The target is a GNAT-family acetyltransferase from Kingella: MLNFTLQPLSPHDRPTFIRQLQHAFQAAFEHQPNASQEFVISEHEITESLDAEHAQAFGVWVAGKLSGGVVLSIRPNHFNALDLFYIDRAAHGQQLGFRVWQAVEQMFPETIVWETHTPYMEKRNIHFYVNKCGFQIVEFFHAKHPDPHQTDTAFDGSDEFFRFEKWMKPQHQFIFQAAANA

The starting binder is a nanobody: EVQLVESGGGLVQPGGSLRLSCAASGFLFRYFGMSWVRQAPGKGLEWIGRISRDGSTDYNPSLKSLVTISRDNSKNTLYLQMNSLRAEDTATYYCARGRPYPDGSPIVAFRGRLYWGQGTTVTVSS

Modelled complex:
Amino acid sequence: MLNFTLQPLSPHDRPTFIRQLQHAFQAAFEHQPNASQEFVISEHEITESLDAEHAQAFGVWVAGKLSGGVVLSIRPNHFNALDLFYIDRAAHGQQLGFRVWQAVEQMFPETIVWETHTPYMEKRNIHFYVNKCGFQIVEFFHAKHPDPHQTDTAFDGSDEFFRFEKWMKPQHQFIFQAAANA
Amino acid sequence: EVQLVESGGGLVQPGGSLRLSCAASGFLFRYFGMSWVRQAPGKGLEWIGRISRDGSTDYNPSLKSLVTISRDNSKNTLYLQMNSLRAEDTATYYCARGRPYPDGSPIVAFRGRLYWGQGTTVTVSS
């Protein structure tokens, strides 16, 4: 069993977090030797997530080594979101991703609902959220049903992806839904 | 920094054709799906279509016979060919980069940001 801690991401550790995330994405695409210093995900894109309103970033530490990361949107109304989550490839296995998510839930016990998104084609992430973490698929976005929950990001009707919710306080969900239907 | 710059708009007569270009920079173009959308004056956004990394395309069914999307990964350029243009095709046309997401890797989340160009205006008028 892999022991870990979640710690707020320090400015000192921020560069390592960024490089680890870039390499995690890059590993799925880099099958050829190339000297490219470009990444699929730019540093600028990652820093926008880290510096977003309501963002709280944490490092996942295993045996004193930064081995993953998470960026959450923690809002005053407790409608919270998982915006970024990676586990360094060297630390994959032993259900580390699931155990980290459980720790995040315990860290924010006032959360009413957690939200996240994943592309339709990412079966491992769909399995992870639904079957491991207990999220429910609540919307499927495609060309004729675009994402109505826009923020600073522009709509792209060409992407097919799922929006997931996990209600941590089911009584709040039922009460709100009953009131909306009345 | 991610940049998308559309070009090729202008005035065209009904029944005419036009090819729009979108020059991409600041990211690995070949690893992203790309889209075209448009906004007619006073209207909402309308999705035109997309092209995947591998070149496969999907189109808005109402526009499918009028448009063709292509890409040239060696030039980091996305194209929109439009034919048989009508007055109702008058709009500002935008290219967009899809959200970053892993492909075949056990990566769990990155919401990211969609990027849009500044748009290029097409006016169809006699």

The site combines target helices bearing Phe25, Phe29, Glu45 and Glu48, a strand from Ala81 to Ile87, and nearby loops. All structures and outcomes here are computed, so changes in binding are predictions rather than measurements.

Each candidate edits the parent, the best design so far. Edited residues belong to the binder, and the residues they touch belong to the target. Numbering is sequential along each chain, not by an antibody scheme.

## Candidate 1

Q: The starting design has no reliable placement, so its contacts are unknown. What follows from leucine in place of Asp103 and valine in place of Ile107, both in CDR3?

A: The modelled interface improves, and this becomes the parent. Leu103 rests against Glu122 and Val107 against Ala24 and Phe25, with backbone hydrogen bonds to Glu122 and Asn125, respectively. Removing a negative charge beside Glu122 may help, though neither edit is tested alone.

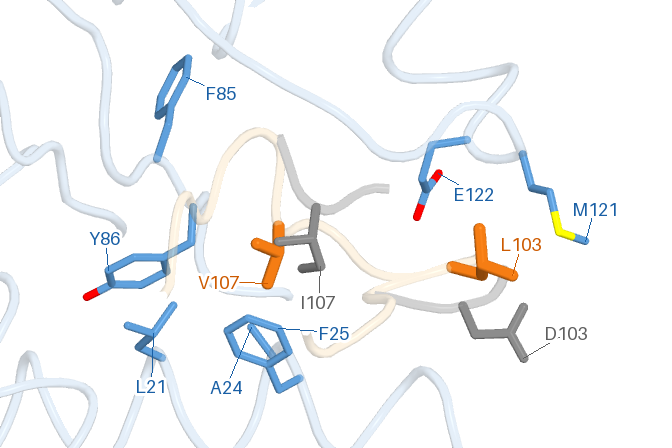
Leu103 and Val107 near target Phe25 and Glu122, with old side chains gray, new ones orange and target residues blue. Here and below, any dashes link polar atoms that lie close in one sampled model; the text counts only contacts that most of the models share.

## Candidate 2

Q: Phe110 in CDR3 nestles among Phe25, Ile41 and Leu84. How does tryptophan in place of Phe110 fare?

A: Predicted affinity falls sharply, and the binder has no dependable pose. The larger ring probably crowds this hydrophobic pocket.

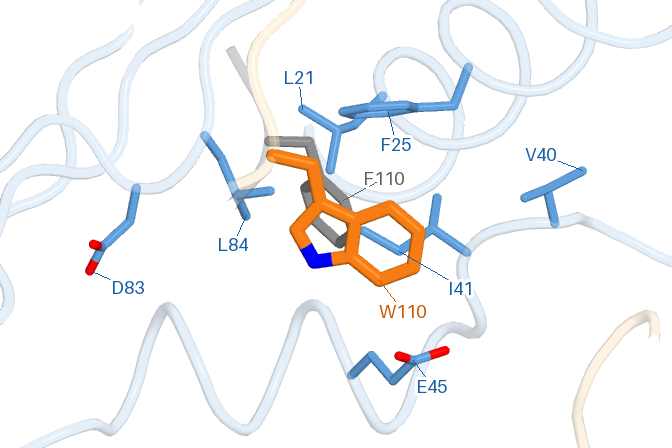
Tryptophan in place of Phe110, with target Phe25, Ile41 and Leu84.

## Candidate 3

Q: Arg50 in CDR2 touches Gly157 and Ser158, while Arg97 in CDR3 forms a salt bridge with Glu45. What about lysine in place of Arg50 and isoleucine in place of Arg97?

A: Predicted affinity is far lower, and placement becomes uncertain. Isoleucine cannot pair with Glu45's charge, a plausible cause, but the lysine may also contribute.

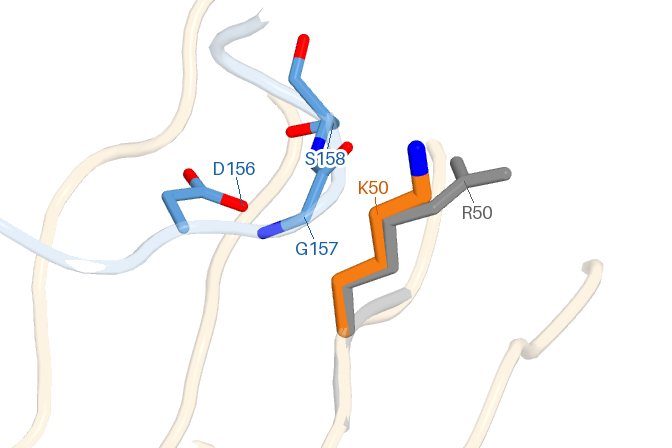
Lysine in place of Arg50, laid onto the parent's pose beside target Asp156, Gly157 and Ser158.

## Candidate 4

Q: In CDR3, Tyr101 leans on Pro119 and Arg113 makes a salt bridge with Glu48. What happens with glycine in place of both?

A: The modelled interface deteriorates severely, leaving no trustworthy pose. Removing both side chains likely costs packing and charge pairing while loosening the loop.

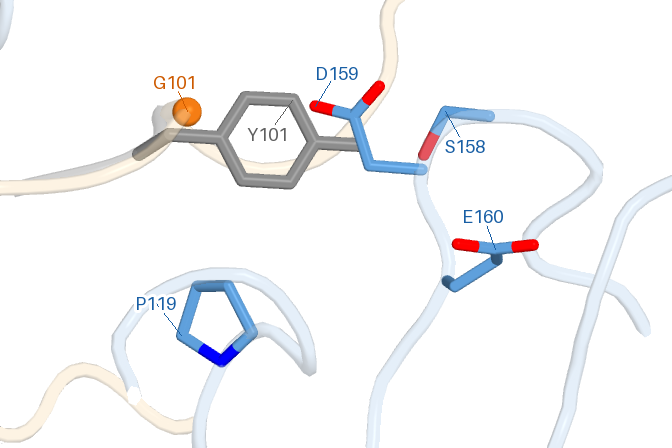
Glycine in place of Tyr101, with target Pro119 and Asp159.

## Candidate 5

Q: Arg50 lies against Gly157 and Ser158, and Phe110 against Phe25, Ile41 and Leu84. What comes of serine in place of Arg50 and isoleucine in place of Phe110?

A: Predicted affinity falls steeply, and no clear binding position emerges. Both replacements are smaller and may leave gaps, though their effects cannot be separated.

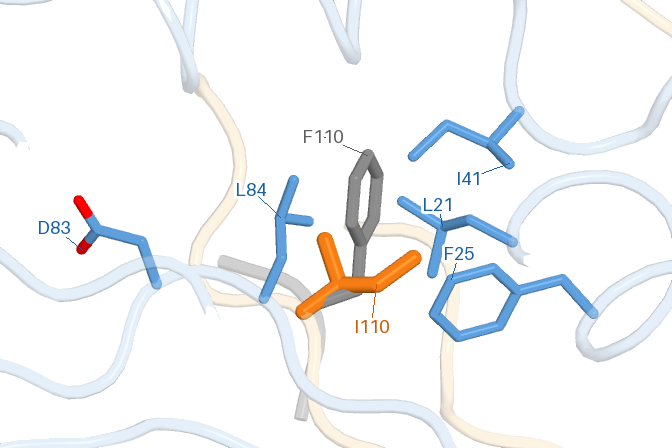
Isoleucine in place of Phe110, with target Phe25, Ile41 and Leu84.

## Candidate 6

Q: Val108 in CDR3 touches Phe85, Phe128 and Tyr129 and bonds backbone to backbone with Phe85; Arg113 pairs with Glu48. How do proline in place of Val108 and lysine in place of Arg113 fare?

A: Predicted affinity is much lower, with the pose unresolved. Lysine keeps the charge, so suspicion falls on proline, which lacks the backbone hydrogen used in strand pairing.

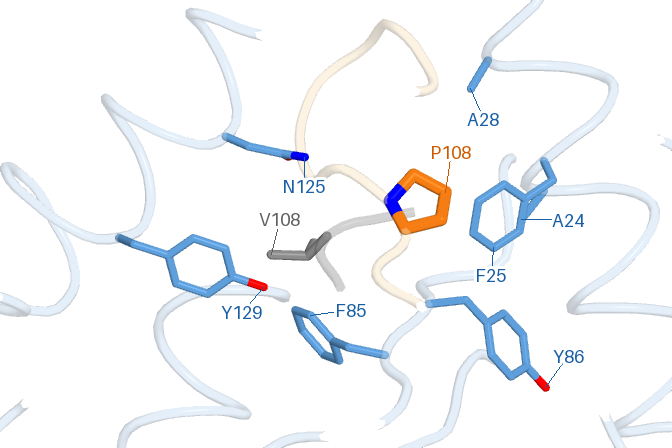
Proline in place of Val108, with target Phe85, Asn125 and Tyr129.

## Candidate 7

Q: In CDR3, Ser105 hydrogen-bonds to Ala24's backbone and touches Ala28, while Ala109 meets Leu82 and Leu84 and pairs with Phe85's backbone. What about leucine in place of Ser105 and valine in place of Ala109?

A: The modelled interface deteriorates, and the binder cannot be placed reliably. A lost hydrogen bond or crowding along the strand could be responsible.

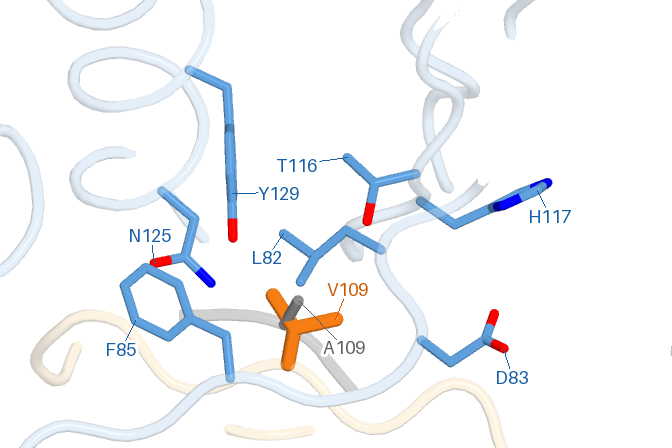
Valine in place of Ala109, with target Leu82, Asp83 and Phe85.

## Candidate 8

Q: Pro106 in CDR3 touches Ala24 and His92 and pairs with Ile87's backbone; Val108 meets Phe85, Phe128 and Tyr129. What follows from methionine in place of Pro106 and isoleucine in place of Val108?

A: Predicted affinity rises greatly, and both edits carry forward. Met106 touches Ala24, Asp88 and Arg89, Ile108 keeps the aromatic partners, and both retain their backbone bonds. Binder Leu103 also gains Phe25 and Pro119. Together, the edits probably add packing around an intact strand pairing.

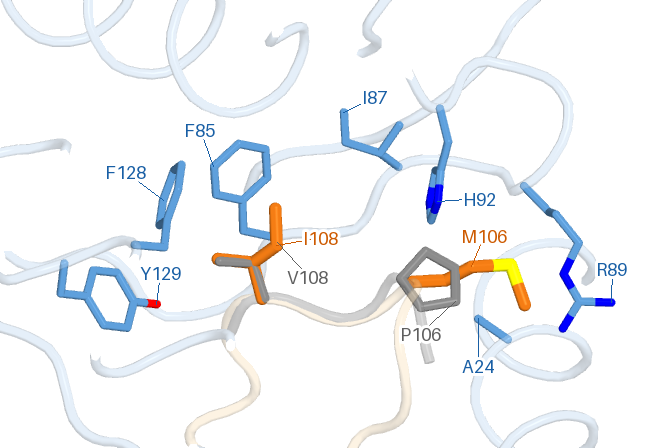
Met106 and Ile108 amid target Ala24, Phe85, Arg89 and Phe128.

## Candidate 9

Q: Tyr31 in CDR1 rests on Phe29, and Arg113 pairs with Glu48. What happens with arginine in place of Tyr31 and leucine in place of Arg113?

A: The modelled interface deteriorates greatly. Arg31 still touches Phe29. Leu113 touches Glu48 and makes a backbone hydrogen bond to Glu45, but the salt bridge is gone, likely explaining part of the loss.

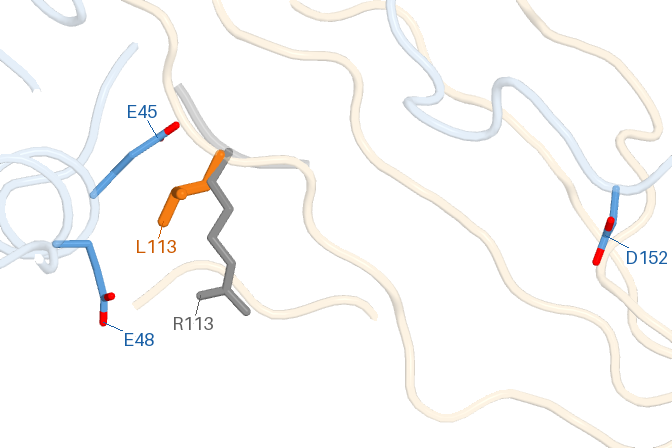
Leucine in place of Arg113, with target Glu45 and Glu48.

## Candidate 10

Q: Met106 contacts Ala24, Asp88 and Arg89, while Arg113 bridges to Glu48. What about isoleucine in place of Met106 and glycine in place of Arg113?

A: Predicted affinity is lower. Ile106 keeps the Ile87 backbone bond and trades Asp88 for Tyr86, while Gly113 only grazes Glu45. The missing salt bridge is again a suspect.

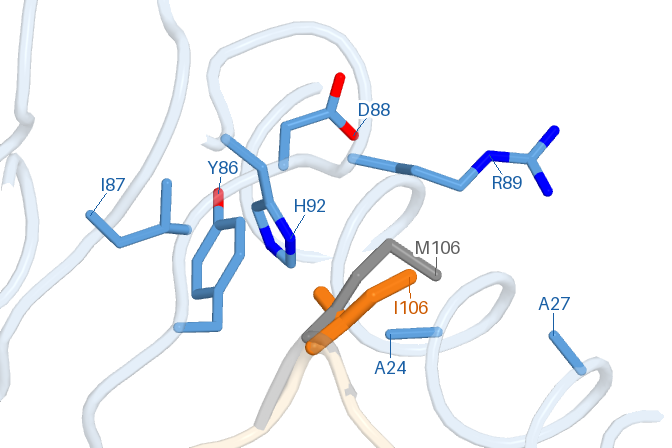
Isoleucine in place of Met106, with target Ala24, Tyr86 and Arg89.

## Candidate 11

Q: Leu103 lies against Phe25, Pro119 and Glu122, and Val107 against Phe25. How do serine in place of Leu103 and leucine in place of Val107 fare?

A: Predicted affinity falls. Ser103 hydrogen-bonds to Glu122 but gives up leucine's packing, while Leu107 adds Ala24. These gains apparently do not repay the lost hydrophobic contact.

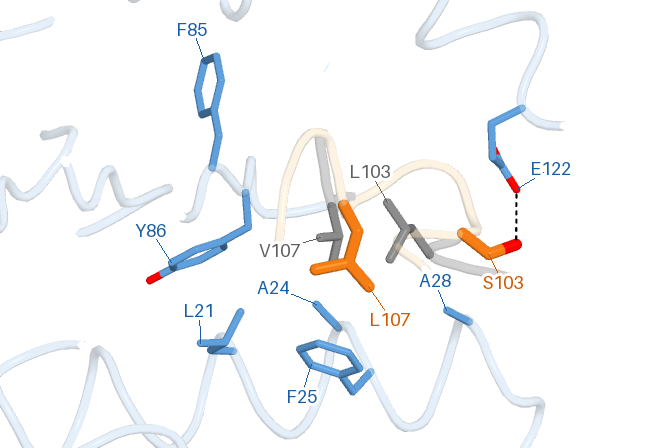
Ser103 and Leu107 near target Ala24, Phe25 and Glu122.

## Candidate 12

Q: In CDR3, Arg111 forms salt bridges with Asp83 and Glu115, and Leu114 touches Phe155 and Asp156. What comes of tyrosine in place of Arg111 and phenylalanine in place of Leu114?

A: The modelled interface deteriorates. Tyr111 retains a backbone bond with Asp83 and hydrogen-bonds to Asp147 and His149, while Phe114 meets Gln150, Asp156 and Asp159. Losing the salt bridges may outweigh these additions.

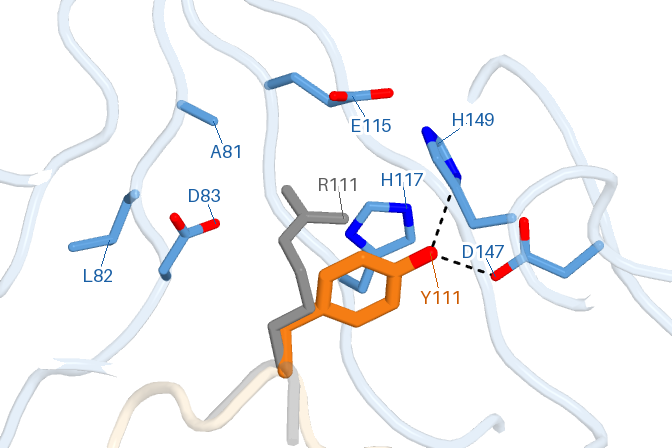
Tyrosine in place of Arg111, with target Asp83, Glu115, Asp147 and His149.

## Candidate 13

Q: Ile108 sits among Phe85, Phe128 and Tyr129. What does leucine in place of Ile108 do?

A: Predicted affinity is lower. Leu108 keeps the backbone bonds but loses packing against Tyr129, and binder Leu103 and Met106 shed contacts too. Since these side chains are isomers, shape probably matters here beyond hydrophobicity.

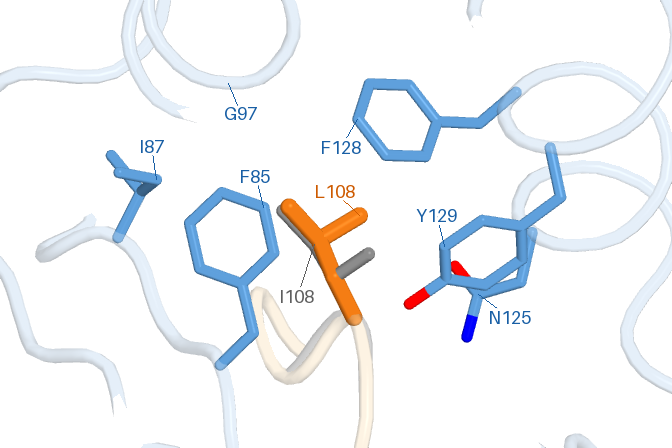
Leucine in place of Ile108, with target Phe85, Phe128 and Tyr129.

## Candidate 14

Q: Ala109 touches Leu82, Leu84 and Phe85; Phe110 touches Leu21, Phe25, Ile41 and Leu84. What about valine in place of Ala109 and tryptophan in place of Phe110?

A: Predicted affinity falls sharply, and no convincing pose remains. Tryptophan alone does the same in candidate 2, so its bulk may suffice as an explanation.

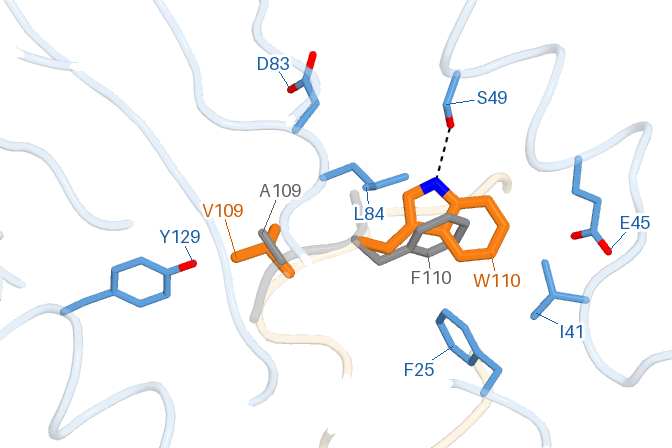
Val109 and Trp110 near target Phe25, Ile41 and Leu84.

## Candidate 15

Q: Pro102 in CDR3 touches Phe29. How does methionine in place of Pro102 fare?

A: Predicted affinity is higher, making this the parent. Met102 reaches Ala28 as well as Phe29, and binder Gly104 gains a backbone hydrogen bond to Glu122. The longer side chain likely covers more of the helix, and removing proline may let the loop adjust.

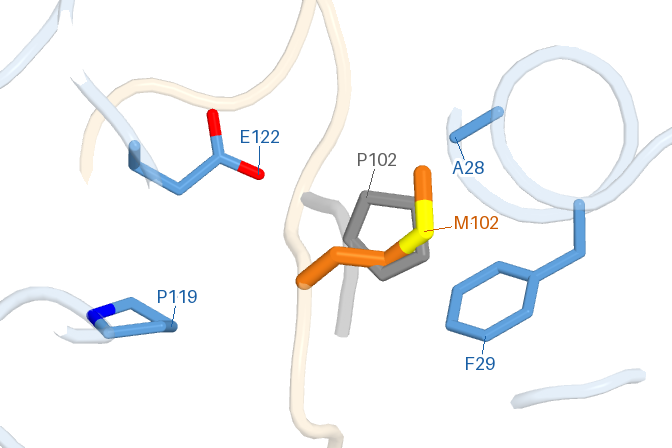
Methionine in place of Pro102, with target Ala28, Phe29 and Glu122.

## Candidate 16

Q: Ile108 still meets Phe85, Phe128 and Tyr129. What happens with tyrosine in place of Ile108?

A: The modelled interface deteriorates. Tyr108 reaches Ile87 and Gly97 but, like leucine, stops packing against Tyr129. Binder Met102 shifts from Ala28 and Phe29 to Phe25 and Glu122, suggesting that the ring rearranges the loop.

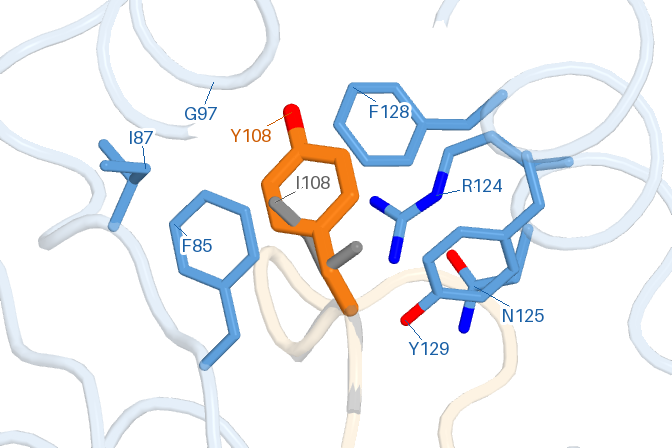
Tyrosine in place of Ile108, with target Ile87, Gly97 and Tyr129.

## Candidate 17

Q: Gly26 in CDR1 skims Glu38 and Ser42, and Arg113 pairs with Glu48. What follows from alanine in place of Gly26 and histidine in place of Arg113?

A: Predicted affinity falls. Ala26 merely brushes Ser42, and His113 touches Glu48 without a salt bridge. Binder Arg111 also loses its bridge to Glu115. Mostly neutral histidine is probably a weaker partner for this acidic patch.

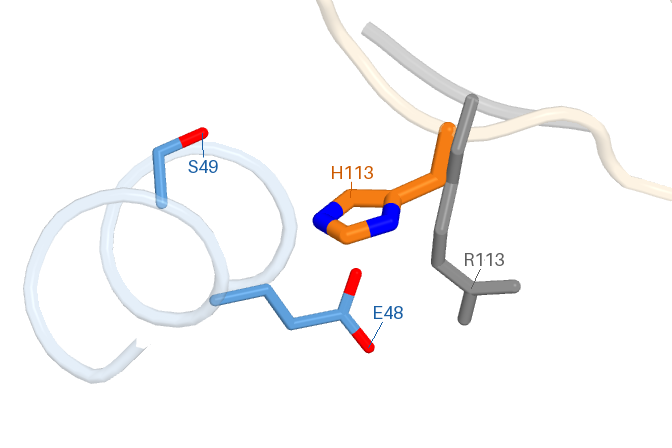
Histidine in place of Arg113, with target Glu48 and Ser49.

## Candidate 18

Q: Phe32 in CDR1 covers Val40 and Ile41, while Leu103 meets Phe25, Pro119 and Glu122. What about isoleucine in place of Phe32 and methionine in place of Leu103?

A: Predicted affinity is far lower. Ile32 hardly reaches Val40, and Met103 keeps only the backbone bond to Glu122. Lost packing at either position, or both, is the likely cause.

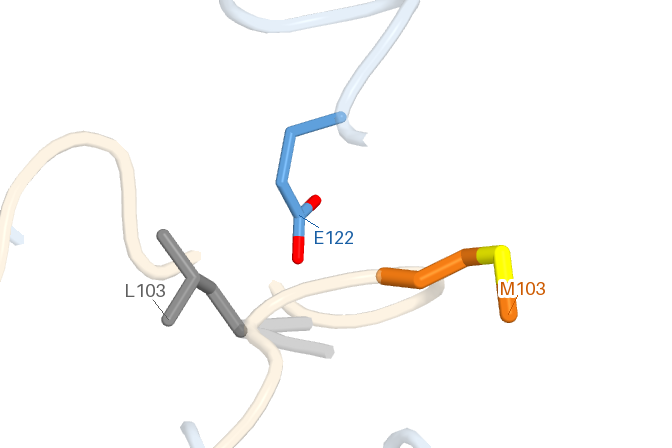
Methionine in place of Leu103 beside target Glu122, with the parent laid onto the new pose.

## The resulting design

The best design overall is candidate 15: EVQLVESGGGLVQPGGSLRLSCAASGFLFRYFGMSWVRQAPGKGLEWIGRISRDGSTDYNPSLKSLVTISRDNSKNTLYLQMNSLRAEDTATYYCARGRPYMLGSMVIAFRGRLYWGQGTTVTVSS

It carries the edits to Met102, Leu103, Met106, Val107 and Ile108, all in CDR3. Its predicted affinity is far higher than the starting design's, and its interface is modelled with moderate confidence.

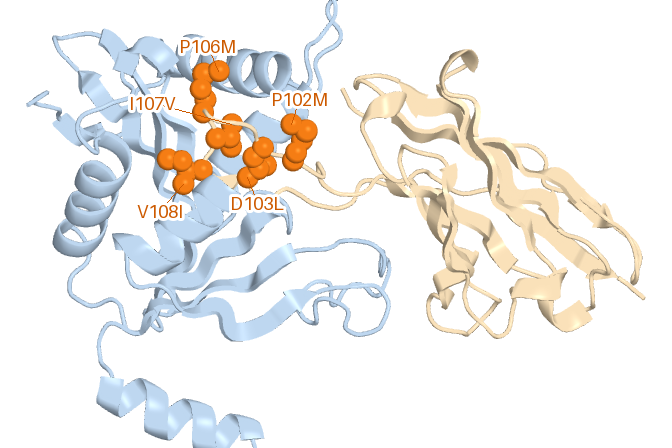
The final complex, with the target pale blue, the binder pale orange and side chains differing from the start as orange spheres.

The predictions favor a CDR3 whose backbone at 106, 108, 109 and 111 pairs with the target strand, surrounded by well-fitted hydrophobic side chains. Single edits support binder Met102, Ile108 and Phe110. Paired edits suggest leucine at 103, methionine at 106, valine at 107, a small alanine at 109 and phenylalanine at 32, with arginines at 97, 111 and 113 facing the target's acidic residues.

They disfavor a larger ring at binder position 110 and leucine or tyrosine at 108. Less directly, they also argue against proline at 108, polar residues at 103 and giving up the salt bridges.